A binder for this site faces a problem of mixed chemistry. The surface, built mostly from strands and loops, sets aromatic and aliphatic side chains among charged ones, so a partner must cover the nonpolar groups without stranding a charge. The target is a DUF2442 domain-containing protein from Mucilaginibacter, and the binder is an antibody Fv.

Target sequence: MESETPSFRFALEYAGESVNCEVVMKSACYDILFDDRWMASIEHTDDFTWIQASGVILPESIIDEIGLRVESEYK

Starting VH and VL sequences: VH: QVQLVQSGSELKKPGASVKVSCKASGYTFTEYAINWVRQAPGQGLEWMGWINTRYGKPTYAQGFTGRFVFSLDTSVSTAYLQISSLKAEDTAVYYCARLDNYQDSYGSFAMVMLVWGQGTTVTVSS VL: DIQMTQSPSTLSASVGDRVTITCRASQSISSDLAWYQQKPGKAPKLLIYKASTLQSGVPSRFSGSGSGTEFTLTISSLQPDDFATYYCQQDKPSRFTFGQGTKLEIK

In silico complex, binder last:
Amino acid sequence: MESETPSFRFALEYAGESVNCEVVMKSACYDILFDDRWMASIEHTDDFTWIQASGVILPESIIDEIGLRVESEYK
Amino acid sequence: QVQLVQSGSELKKPGASVKVSCKASGYTFTEYAINWVRQAPGQGLEWMGWINTRYGKPTYAQGFTGRFVFSLDTSVSTAYLQISSLKAEDTAVYYCARLDNYQDSYGSFAMVMLVWGQGTTVTVSS
Amino acid sequence: DIQMTQSPSTLSASVGDRVTITCRASQSISSDLAWYQQKPGKAPKLLIYKASTLQSGVPSRFSGSGSGTEFTLTISSLQPDDFATYYCQQDKPSRFTFGQGTKLEIK
């Protein structure tokens, strides 16, 4: 648990279920947790795309949805 | 079905390089990361890291950030482990394993290694 | 990284015995723990995930329990086929860590 790290949560449809997606900002990536379970990390590229760096390979639509929420949350 | 088939055993001298292959079949290769796991003779399992097969981005465990390189050829659904500047202590069986995302009966997720390659023995001796 | 410590390192038991293998994590991993069985010359085989969920095809004499930092694998009635080395593995902090293994020898 990282008490000083910015984070936010939102509901997300994954694998036919609604999960609580938590996004935790790190120095070089964002950690993605579903229902408090770490799944993956994602990174923002210079050309406004989001890529997955590590973890379970998520569908691209899920990565894009999370990326848009990061952009909305942190401008 | 789902299968990982590794290249054959290697006998090498110190200072040489080796490239172990892990060919996947029975599933879409770019949908599951590939782990690499080492087991020295008479020793336990040691996770070396994994590679994201969609973007080709490796993550290395601590202690494997130098002479060990994970790579892919997605056109033939194959992951590779390259070890350079081989040392005697690199003598081990090297496994690849697919990263699976399981759901338990309560809807919680777990990352597991269900499907493993048969292992590749690399022996480094003078 | 989270260290996983198994005990005992070697366990000798007779067919029919109830045996328990323990795995301890250096910090809480909730229930994010798997157990693997490995026989000589073979790749590891997943037995249990999420501390207590039995993988499909694994005999019901195997069970797992625990959460936080202490976990157990239990074989309720040991069979000759259970001679193997058993590994716990955690997946909580986005990196895998194995225990050092427990070799189960059948008398």
């Amino acid at each position: 648990m990282e008490s000083e790290t910015p984070s936010f949560r939102f509901a997300l449809e994954y694998a036919g279920e609604s999960v609580n997606c938590e996004v935790v900002m790190k120095s070089a990536c964002y950690d993605i947790l579903f229902d408090d379970r770490w799944m993956a990390s994602i990174e923002h590229t210079d050309d406004f795309t989001w890529i997955q760096a590590s973890g379970v390979i998520l569908p691209e639509s899920i990565i894009d949805e999370i990326g848009l929420r990061v952009e909305s949350e942190y401008k | 079905q789902v299968q990982l088939v590794q290249s054959g055993s290697e006998l090498k001298k110190p200072g040489a390089s080796v490239k172990v292959s892990c060919k996947a079949s029975g599933y879409t290769f770019t949908e599951y990361a590939i782990n690499w796991v080492r087991q020295a003779p008479g020793q336990g399992l040691e996770w070396m890291g994994w590679i994201n097969t969609r973007y080709g981005k490796p993550t290395y465990a601590q202690g494997f950030t130098g002479r060990f390189v994970f790579s892919l050829d997605t056109s033939v659904s194959t992951a590779y482990l390259q070890i350079s500047s081989l040392k005697a202590e690199d003598t081990a069986v090297y496994y690849c394993a697919r990263l699976d995302n399981y759901q338990d009966s309560y809807g919680s997720f777990a990352m597991v290694m269900l499907v493993w390659g048969q292992g590749t023995t690399v022996t480094v001796s003078s | 990284d989270i260290q996983m410590t198994q005990s005992p390192s070697t366990l000798s038991a007779s067919v029919g015995d109830r045996v328990t293998i323990t795995c301890r994590a250096s910090q809480s991993i909730s229930s994010d723990l798997a157990w693997y069985q490995q026989k000589p010359g073979k790749a590891p085989k997943l037995l249990i995930y999420k501390a207590s969920t039995l993988q499909s095809g694994v005999p019901s004499r195997f069970s797992g329990s625990g959460s936080g930092t202490e976990f157990t694998l239990t074989i309720s009635s040991l069979q000759p086929d259970d001679f193997a080395t058993y590994y716990c593995q955690q997946d909580k902090p986005s990196r895998f860590t194995f225990g050092q293994g427990t070799k189960l020898e059948i008398k």

Every structure here is modelled, and every effect comes from a computed assessment of the interface, not from measurement. Numbering is sequential along each chain, and binder residues are marked VH or VL. The starting design is the first running best.

## Design 1: VH 99

Changing VH leucine 99 to isoleucine is predicted to make the antibody bind far worse. In CDR-H3, the leucine rests against target Val56, while the variant yields no reliable model of the complex. Isoleucine is equally nonpolar but branches nearer the backbone, so shape may matter here.

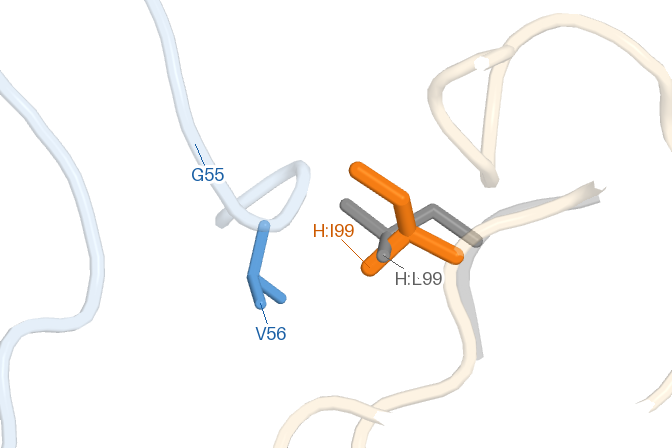
VH leucine 99 to isoleucine near target Gly55 and Val56, with the old side chain gray, the new one orange and target residues blue. Only one of the repeated predictions is pictured each time, with dashes for its possible hydrogen bonds; the text goes by what most predictions agree on, which may be fewer bonds.

## Design 2: VH 53 and 107, VL 32

With VH threonine 53 to phenylalanine, VH glycine 107 to asparagine and VL aspartate 32 to glutamine, the design is predicted to bind far worse. No dependable pose emerges. Glutamine cannot keep the aspartate's salt bridge to target Arg37, and both VH substitutions add bulk where there was little or no contact. Any of these could be responsible.

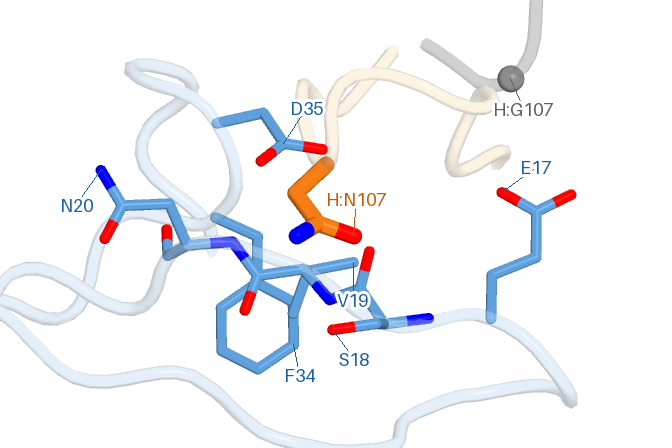
VH glycine 107 to asparagine, laid onto the earlier pose, near target Glu17, Val19, Phe34 and Asp35.

## Design 3: VL 92

Substituting VL lysine 92 to tyrosine gives a design predicted to bind better, and it becomes the running best. This CDR-L3 lysine grazes target Asp36, Arg37 and Trp38, and the tyrosine only brushes Arg37. Elsewhere, VH Trp50 and VH Thr59 gain hydrogen bonds to target Ser54. The benefit may be indirect, perhaps from reshaping the loop or removing a positive charge near the arginine.

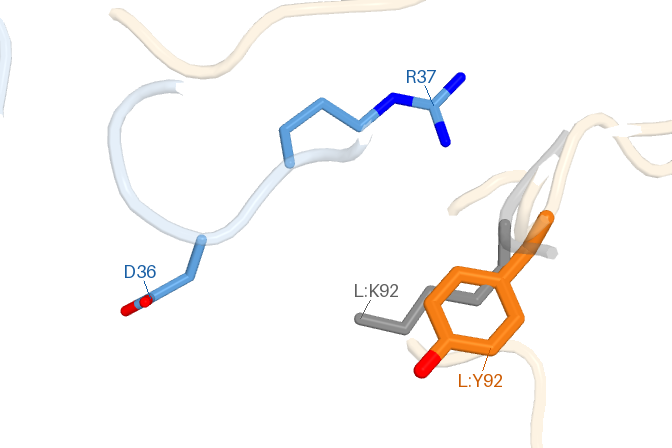
VL lysine 92 to tyrosine beside target Asp36 and Arg37.

## Design 4: VH 30 and 101, VL 93

This design combines VH threonine 30 to serine, VH asparagine 101 to isoleucine and VL proline 93 to aspartate, and is predicted to bind far worse. Its placement is uncertain. Of the original residues, the asparagine is the most engaged, hydrogen bonding to target Tyr14 and lying against Val56. However, replacing the proline could also disturb CDR-L3, so the cause is unresolved.

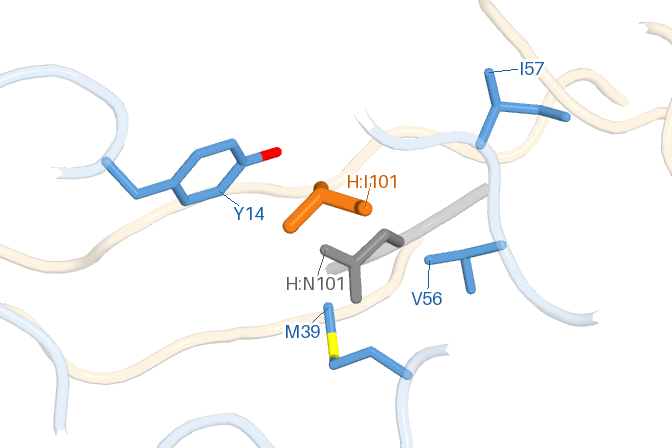
VH asparagine 101 to isoleucine among target Tyr14, Met39, Val56 and Ile57.

## Design 5: VH 101

The substitution of VH asparagine 101 to leucine is predicted to bind better and joins VL Tyr92 in the running best. Leucine gives up the hydrogen bond to target Tyr14 but nestles against Tyr14, Met39 and Val56, while VH Ala33 loses contact with target Ile57. Filling this nonpolar patch seems worth more than the hydrogen bond. The isoleucine in design 4 may have had the wrong shape or suffered from its companion substitutions.

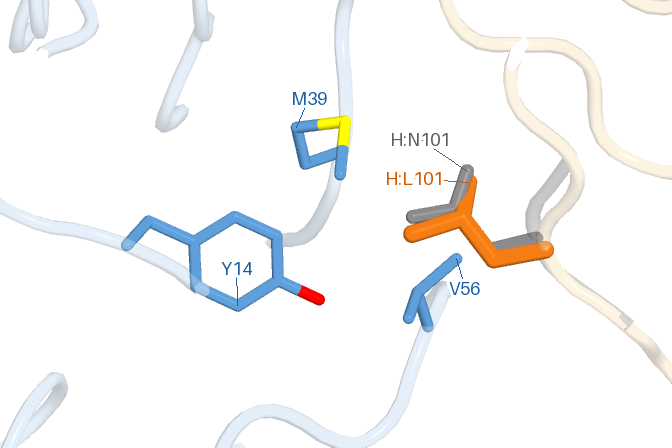
VH asparagine 101 to leucine with target Tyr14, Met39 and Val56.

## Design 6: VL 92

Changing VL tyrosine 92 to phenylalanine leaves predicted binding about the same, and tyrosine stays. Both rings make only glancing contact with target Arg37, so the hydroxyl appears dispensable.

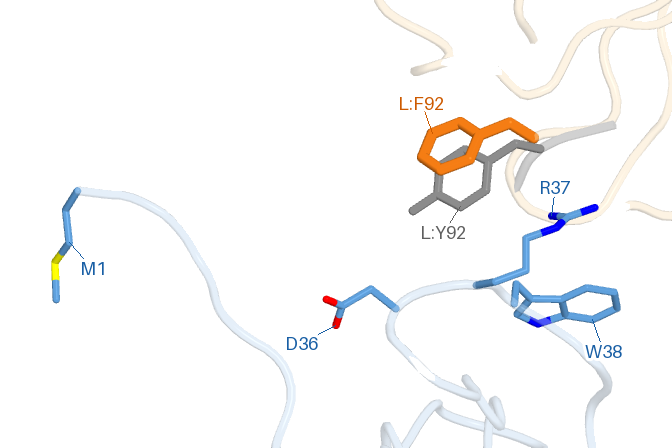
VL tyrosine 92 to phenylalanine near target Asp36, Arg37 and Trp38.

## Design 7: VH 52

With VH asparagine 52 to lysine, the antibody is predicted to bind far worse. The compact CDR-H2 asparagine sits against target Ile57, whereas the lysine variant has no trustworthy pose. A long, charged side chain probably finds neither room nor a partner here.

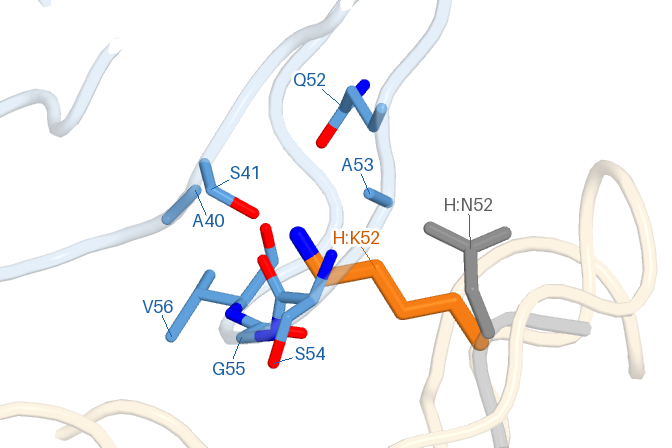
VH asparagine 52 to lysine, laid onto the earlier pose, near target Gln52, Ala53, Ser54, Gly55 and Val56.

## Design 8: VH 30

Predicted binding is essentially unchanged by VH threonine 30 to asparagine, which is not kept. Either residue merely skims target Ile57, consistent with a CDR-H1 position at the rim of the interface.

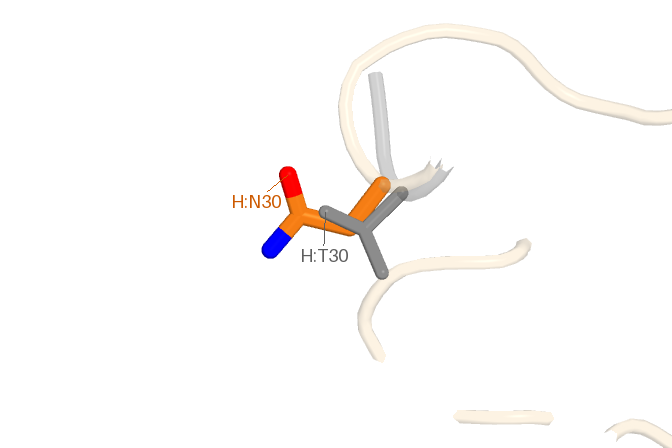
VH threonine 30 to asparagine, with no target residue close enough to draw.

## Design 9: VH 54 and 111, VL 92

Together, VH arginine 54 to threonine, VH methionine 111 to aspartate and VL tyrosine 92 to glutamate give a design predicted to bind far worse. The complex cannot be modelled reliably. The arginine had contacted target Ile57 and Glu60, and the methionine had covered target Trp38 and Val56. Burying aspartate against that nonpolar pair is a plausible cost, although it is not tested alone.

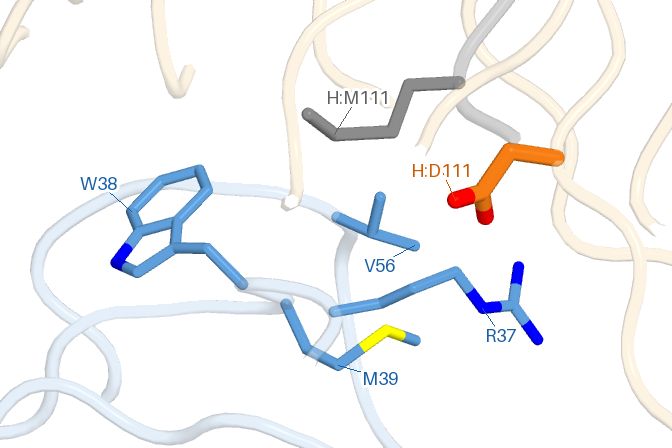
VH methionine 111 to aspartate near target Arg37, Trp38, Met39 and Val56.

## Design 10: VH 111, VL 32 and 91

The combination of VH methionine 111 to phenylalanine, VL aspartate 32 to alanine and VL aspartate 91 to asparagine is predicted to bind far worse. Phenylalanine touches more of the target, adding Arg37 and Met39. But alanine loses contact with Arg37, and asparagine offers it a hydrogen bond in place of a salt bridge. The hydrogen bonds to target Ser54 and the VH Leu99 contact with target Val56 also disappear. Lost charge pairing, crowding by the ring or both may explain the result.

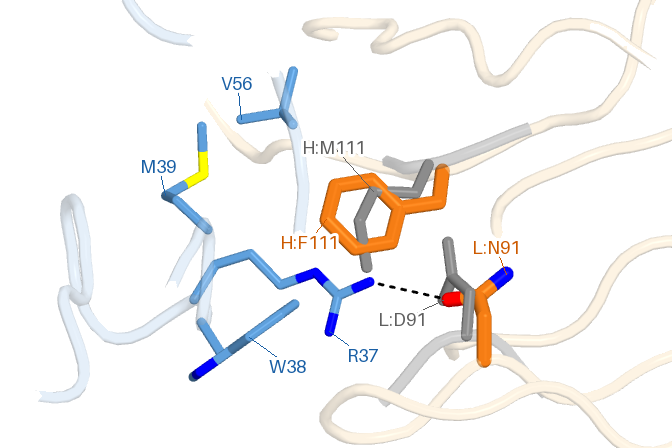
VH methionine 111 to phenylalanine and VL aspartate 91 to asparagine, with target Arg37, Trp38, Met39 and Val56.

## Design 11: VH 55

Changing VH tyrosine 55 to lysine yields a design predicted to bind worse. The CDR-H2 ring lies across target Ile51 and Gln52, while lysine keeps only Ile51. Despite contacts gained elsewhere, a flexible chain seems a poor replacement for a broad aromatic face.

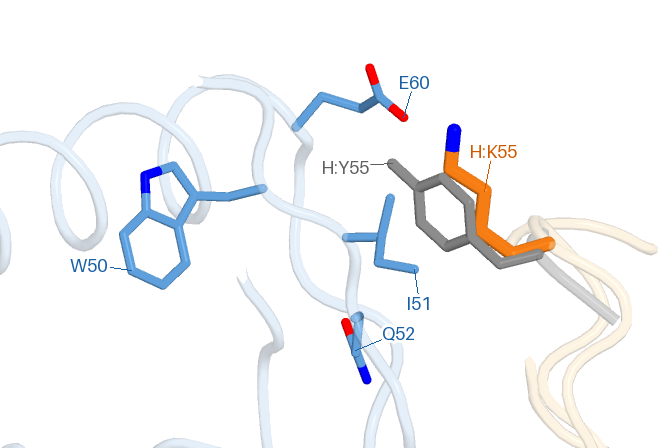
VH tyrosine 55 to lysine near target Trp50, Ile51, Gln52 and Glu60.

## Design 12: VL 95

The substitution of VL arginine 95 to histidine makes no clear difference to predicted binding, and arginine is retained. Neither side chain has a lasting contact with the target.

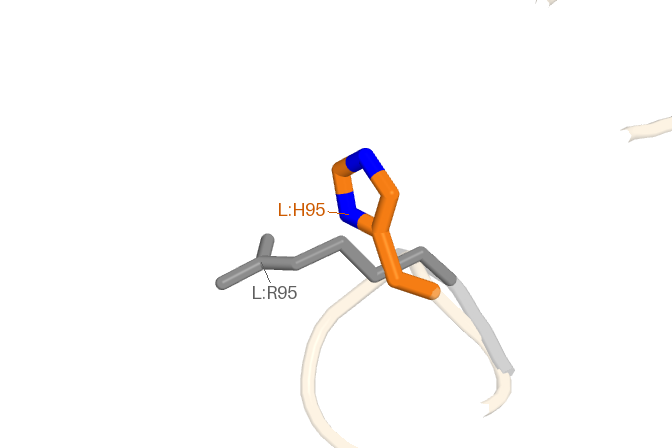
VL arginine 95 to histidine, with no target residue near enough to show.

## Design 13: VH 50, 99 and 111

A design carrying VH tryptophan 50 to arginine, VH leucine 99 to glutamine and VH methionine 111 to tyrosine is predicted to bind far worse. It settles into no convincing pose. The tryptophan had covered target Trp38 and Gly55, and the leucine and methionine had both met target Val56. Each substitution brings a polar or charged group into this largely nonpolar center, but their effects cannot be separated here.

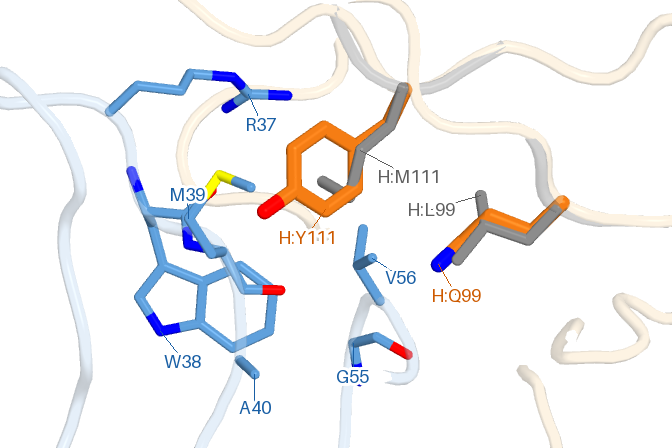
VH methionine 111 to tyrosine and VH leucine 99 to glutamine, laid onto the earlier pose, near target Trp38, Met39, Gly55 and Val56.

## Design 14: VH 57, 59 and 103

With VH lysine 57 to asparagine, VH threonine 59 to arginine and VH glutamine 103 to arginine, the antibody is predicted to bind worse. VH Arg59 takes over the lysine's salt bridge to target Glu43, the asparagine hydrogen bonds to the target backbone at Gln52 and Ala53, and VH Arg103 pairs with target Glu17 and Asp35. However, VH positions 50 and 59 lose their hydrogen bonds to target Ser54. The new salt bridges may not repay that loss, since water competes for surface charges.

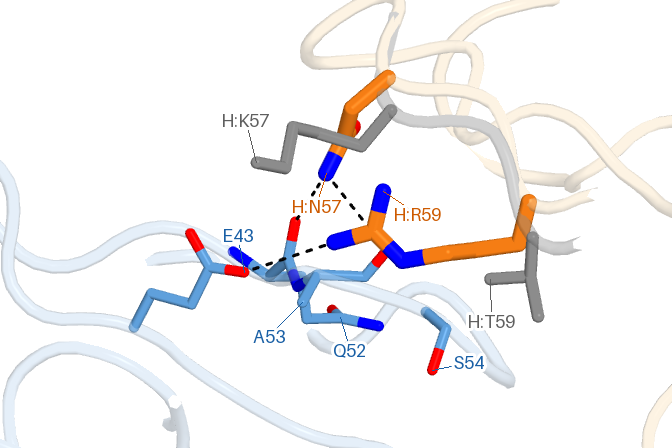
VH lysine 57 to asparagine and VH threonine 59 to arginine, with target Glu43, Gln52, Ala53 and Ser54.

## Design 15: VL 94

When VL serine 94 is changed to leucine, the design is predicted to bind worse. Both residues lie against target Trp38, so the contacts do not explain the decline. Nearby target Asp31 might favor a polar neighbor.

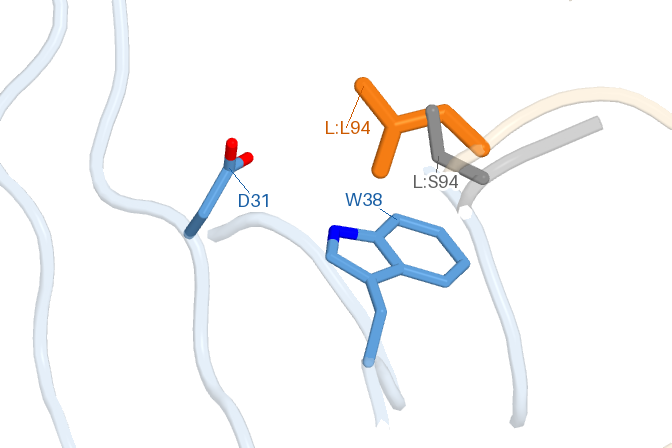
VL serine 94 to leucine beside target Asp31 and Trp38.

## Design 16: VH 99

On its own, VH leucine 99 to glutamine is predicted to bind far worse. Glutamine fails to hold contact with target Val56, and the hydrogen bonds to target Ser54 vanish, although some packing is gained elsewhere. This substitution could suffice to explain design 13. Taken with design 1, it suggests that the position needs both leucine's shape and its nonpolar character.

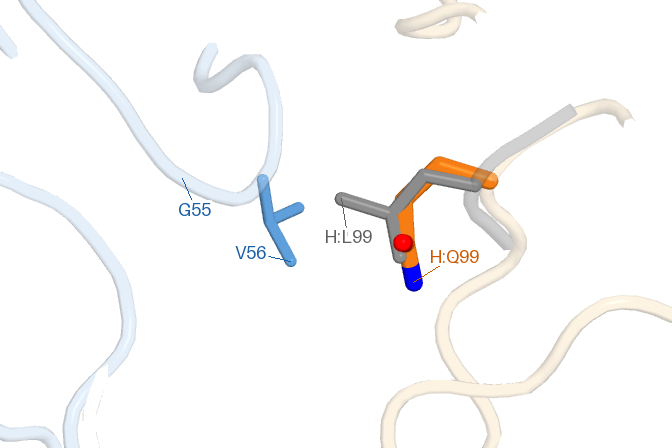
VH leucine 99 to glutamine near target Gly55 and Val56.

## Design 17: VH 54, VL 91 and 92

Combining VH arginine 54 to aspartate, VL aspartate 91 to methionine and VL tyrosine 92 to phenylalanine produces a design predicted to bind far worse. VH Asp54 still meets target Ile57 but loses the arginine's contact with Glu60 and its hydrogen bond to the Leu58 backbone. Methionine forfeits the salt bridge and backbone hydrogen bond to target Arg37, and the bonds to target Ser54 also go. Because the phenylalanine was neutral alone, the other substitutions are the likelier causes.

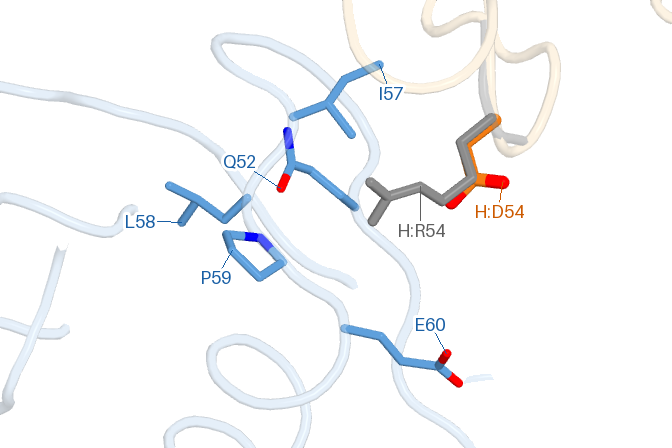
VH arginine 54 to aspartate near target Gln52, Ile57, Leu58 and Glu60.

## Design 18: VH 54, VL 93 and 94

With VH arginine 54 to leucine, VL proline 93 to glycine and VL serine 94 to glutamate, the design is predicted to bind better and becomes the running best. Leucine keeps only the contact with target Ile57, so the arginine's other interactions appear dispensable in this setting. Glycine, like proline, only grazes target Trp38. Glutamate stays against Trp38 and adds a salt bridge to target Lys26, despite the like charge of nearby Asp31. VH Met111 also gains contact with target Met39. No single substitution can be credited.

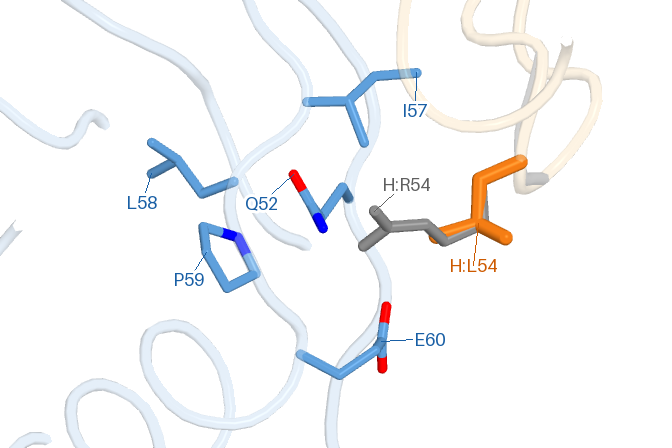
VH arginine 54 to leucine near target Gln52, Ile57, Leu58 and Glu60.

## What the predictions favor

Design 18 is the best overall and is predicted to bind far better than the start, with a confidently modelled interface. It carries VH Leu54 and Leu101, and VL Tyr92, Gly93 and Glu94.

Final VH and VL sequences: VH: QVQLVQSGSELKKPGASVKVSCKASGYTFTEYAINWVRQAPGQGLEWMGWINTLYGKPTYAQGFTGRFVFSLDTSVSTAYLQISSLKAEDTAVYYCARLDLYQDSYGSFAMVMLVWGQGTTVTVSS VL: DIQMTQSPSTLSASVGDRVTITCRASQSISSDLAWYQQKPGKAPKLLIYKASTLQSGVPSRFSGSGSGTEFTLTISSLQPDDFATYYCQQDYGERFTFGQGTKLEIK

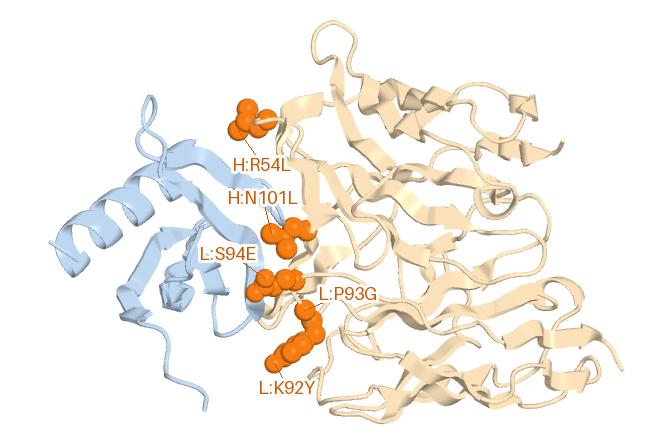
The whole final complex, with the target pale blue, the binder pale orange and side chains that differ from the start as orange spheres.

The predictions favor a closely fitted nonpolar center. VH Leu99, Leu101 and Met111 gather around target Val56, while VH Trp50 covers target Trp38. VH Phe109, never varied, lies against target Tyr14, Val19, Phe34 and Met39. Leucine at VH 99 and 101 has direct support from single substitutions. In CDR-H2, the models prefer compact asparagine at VH 52 and an aromatic ring at VH 55.

Around this center, the best design pairs VL Asp32 and Asp91 with target Arg37, VH Lys57 with target Glu43 and VL Glu94 with target Lys26, though no variant isolates these salt bridges. It also keeps hydrogen bonds from VH Trp50 and Thr59 to target Ser54. Either tyrosine or phenylalanine suits VL 92, and VH 30 and VL 95 tolerate the changes tried.

The predictions argue against isoleucine or glutamine at VH 99, lysine at VH 52 or 55, and leucine at VL 94. With less certainty, they discourage burying charge in the center, removing the acidic partners of target Arg37, or trading the hydrogen bonds to target Ser54 for extra surface salt bridges.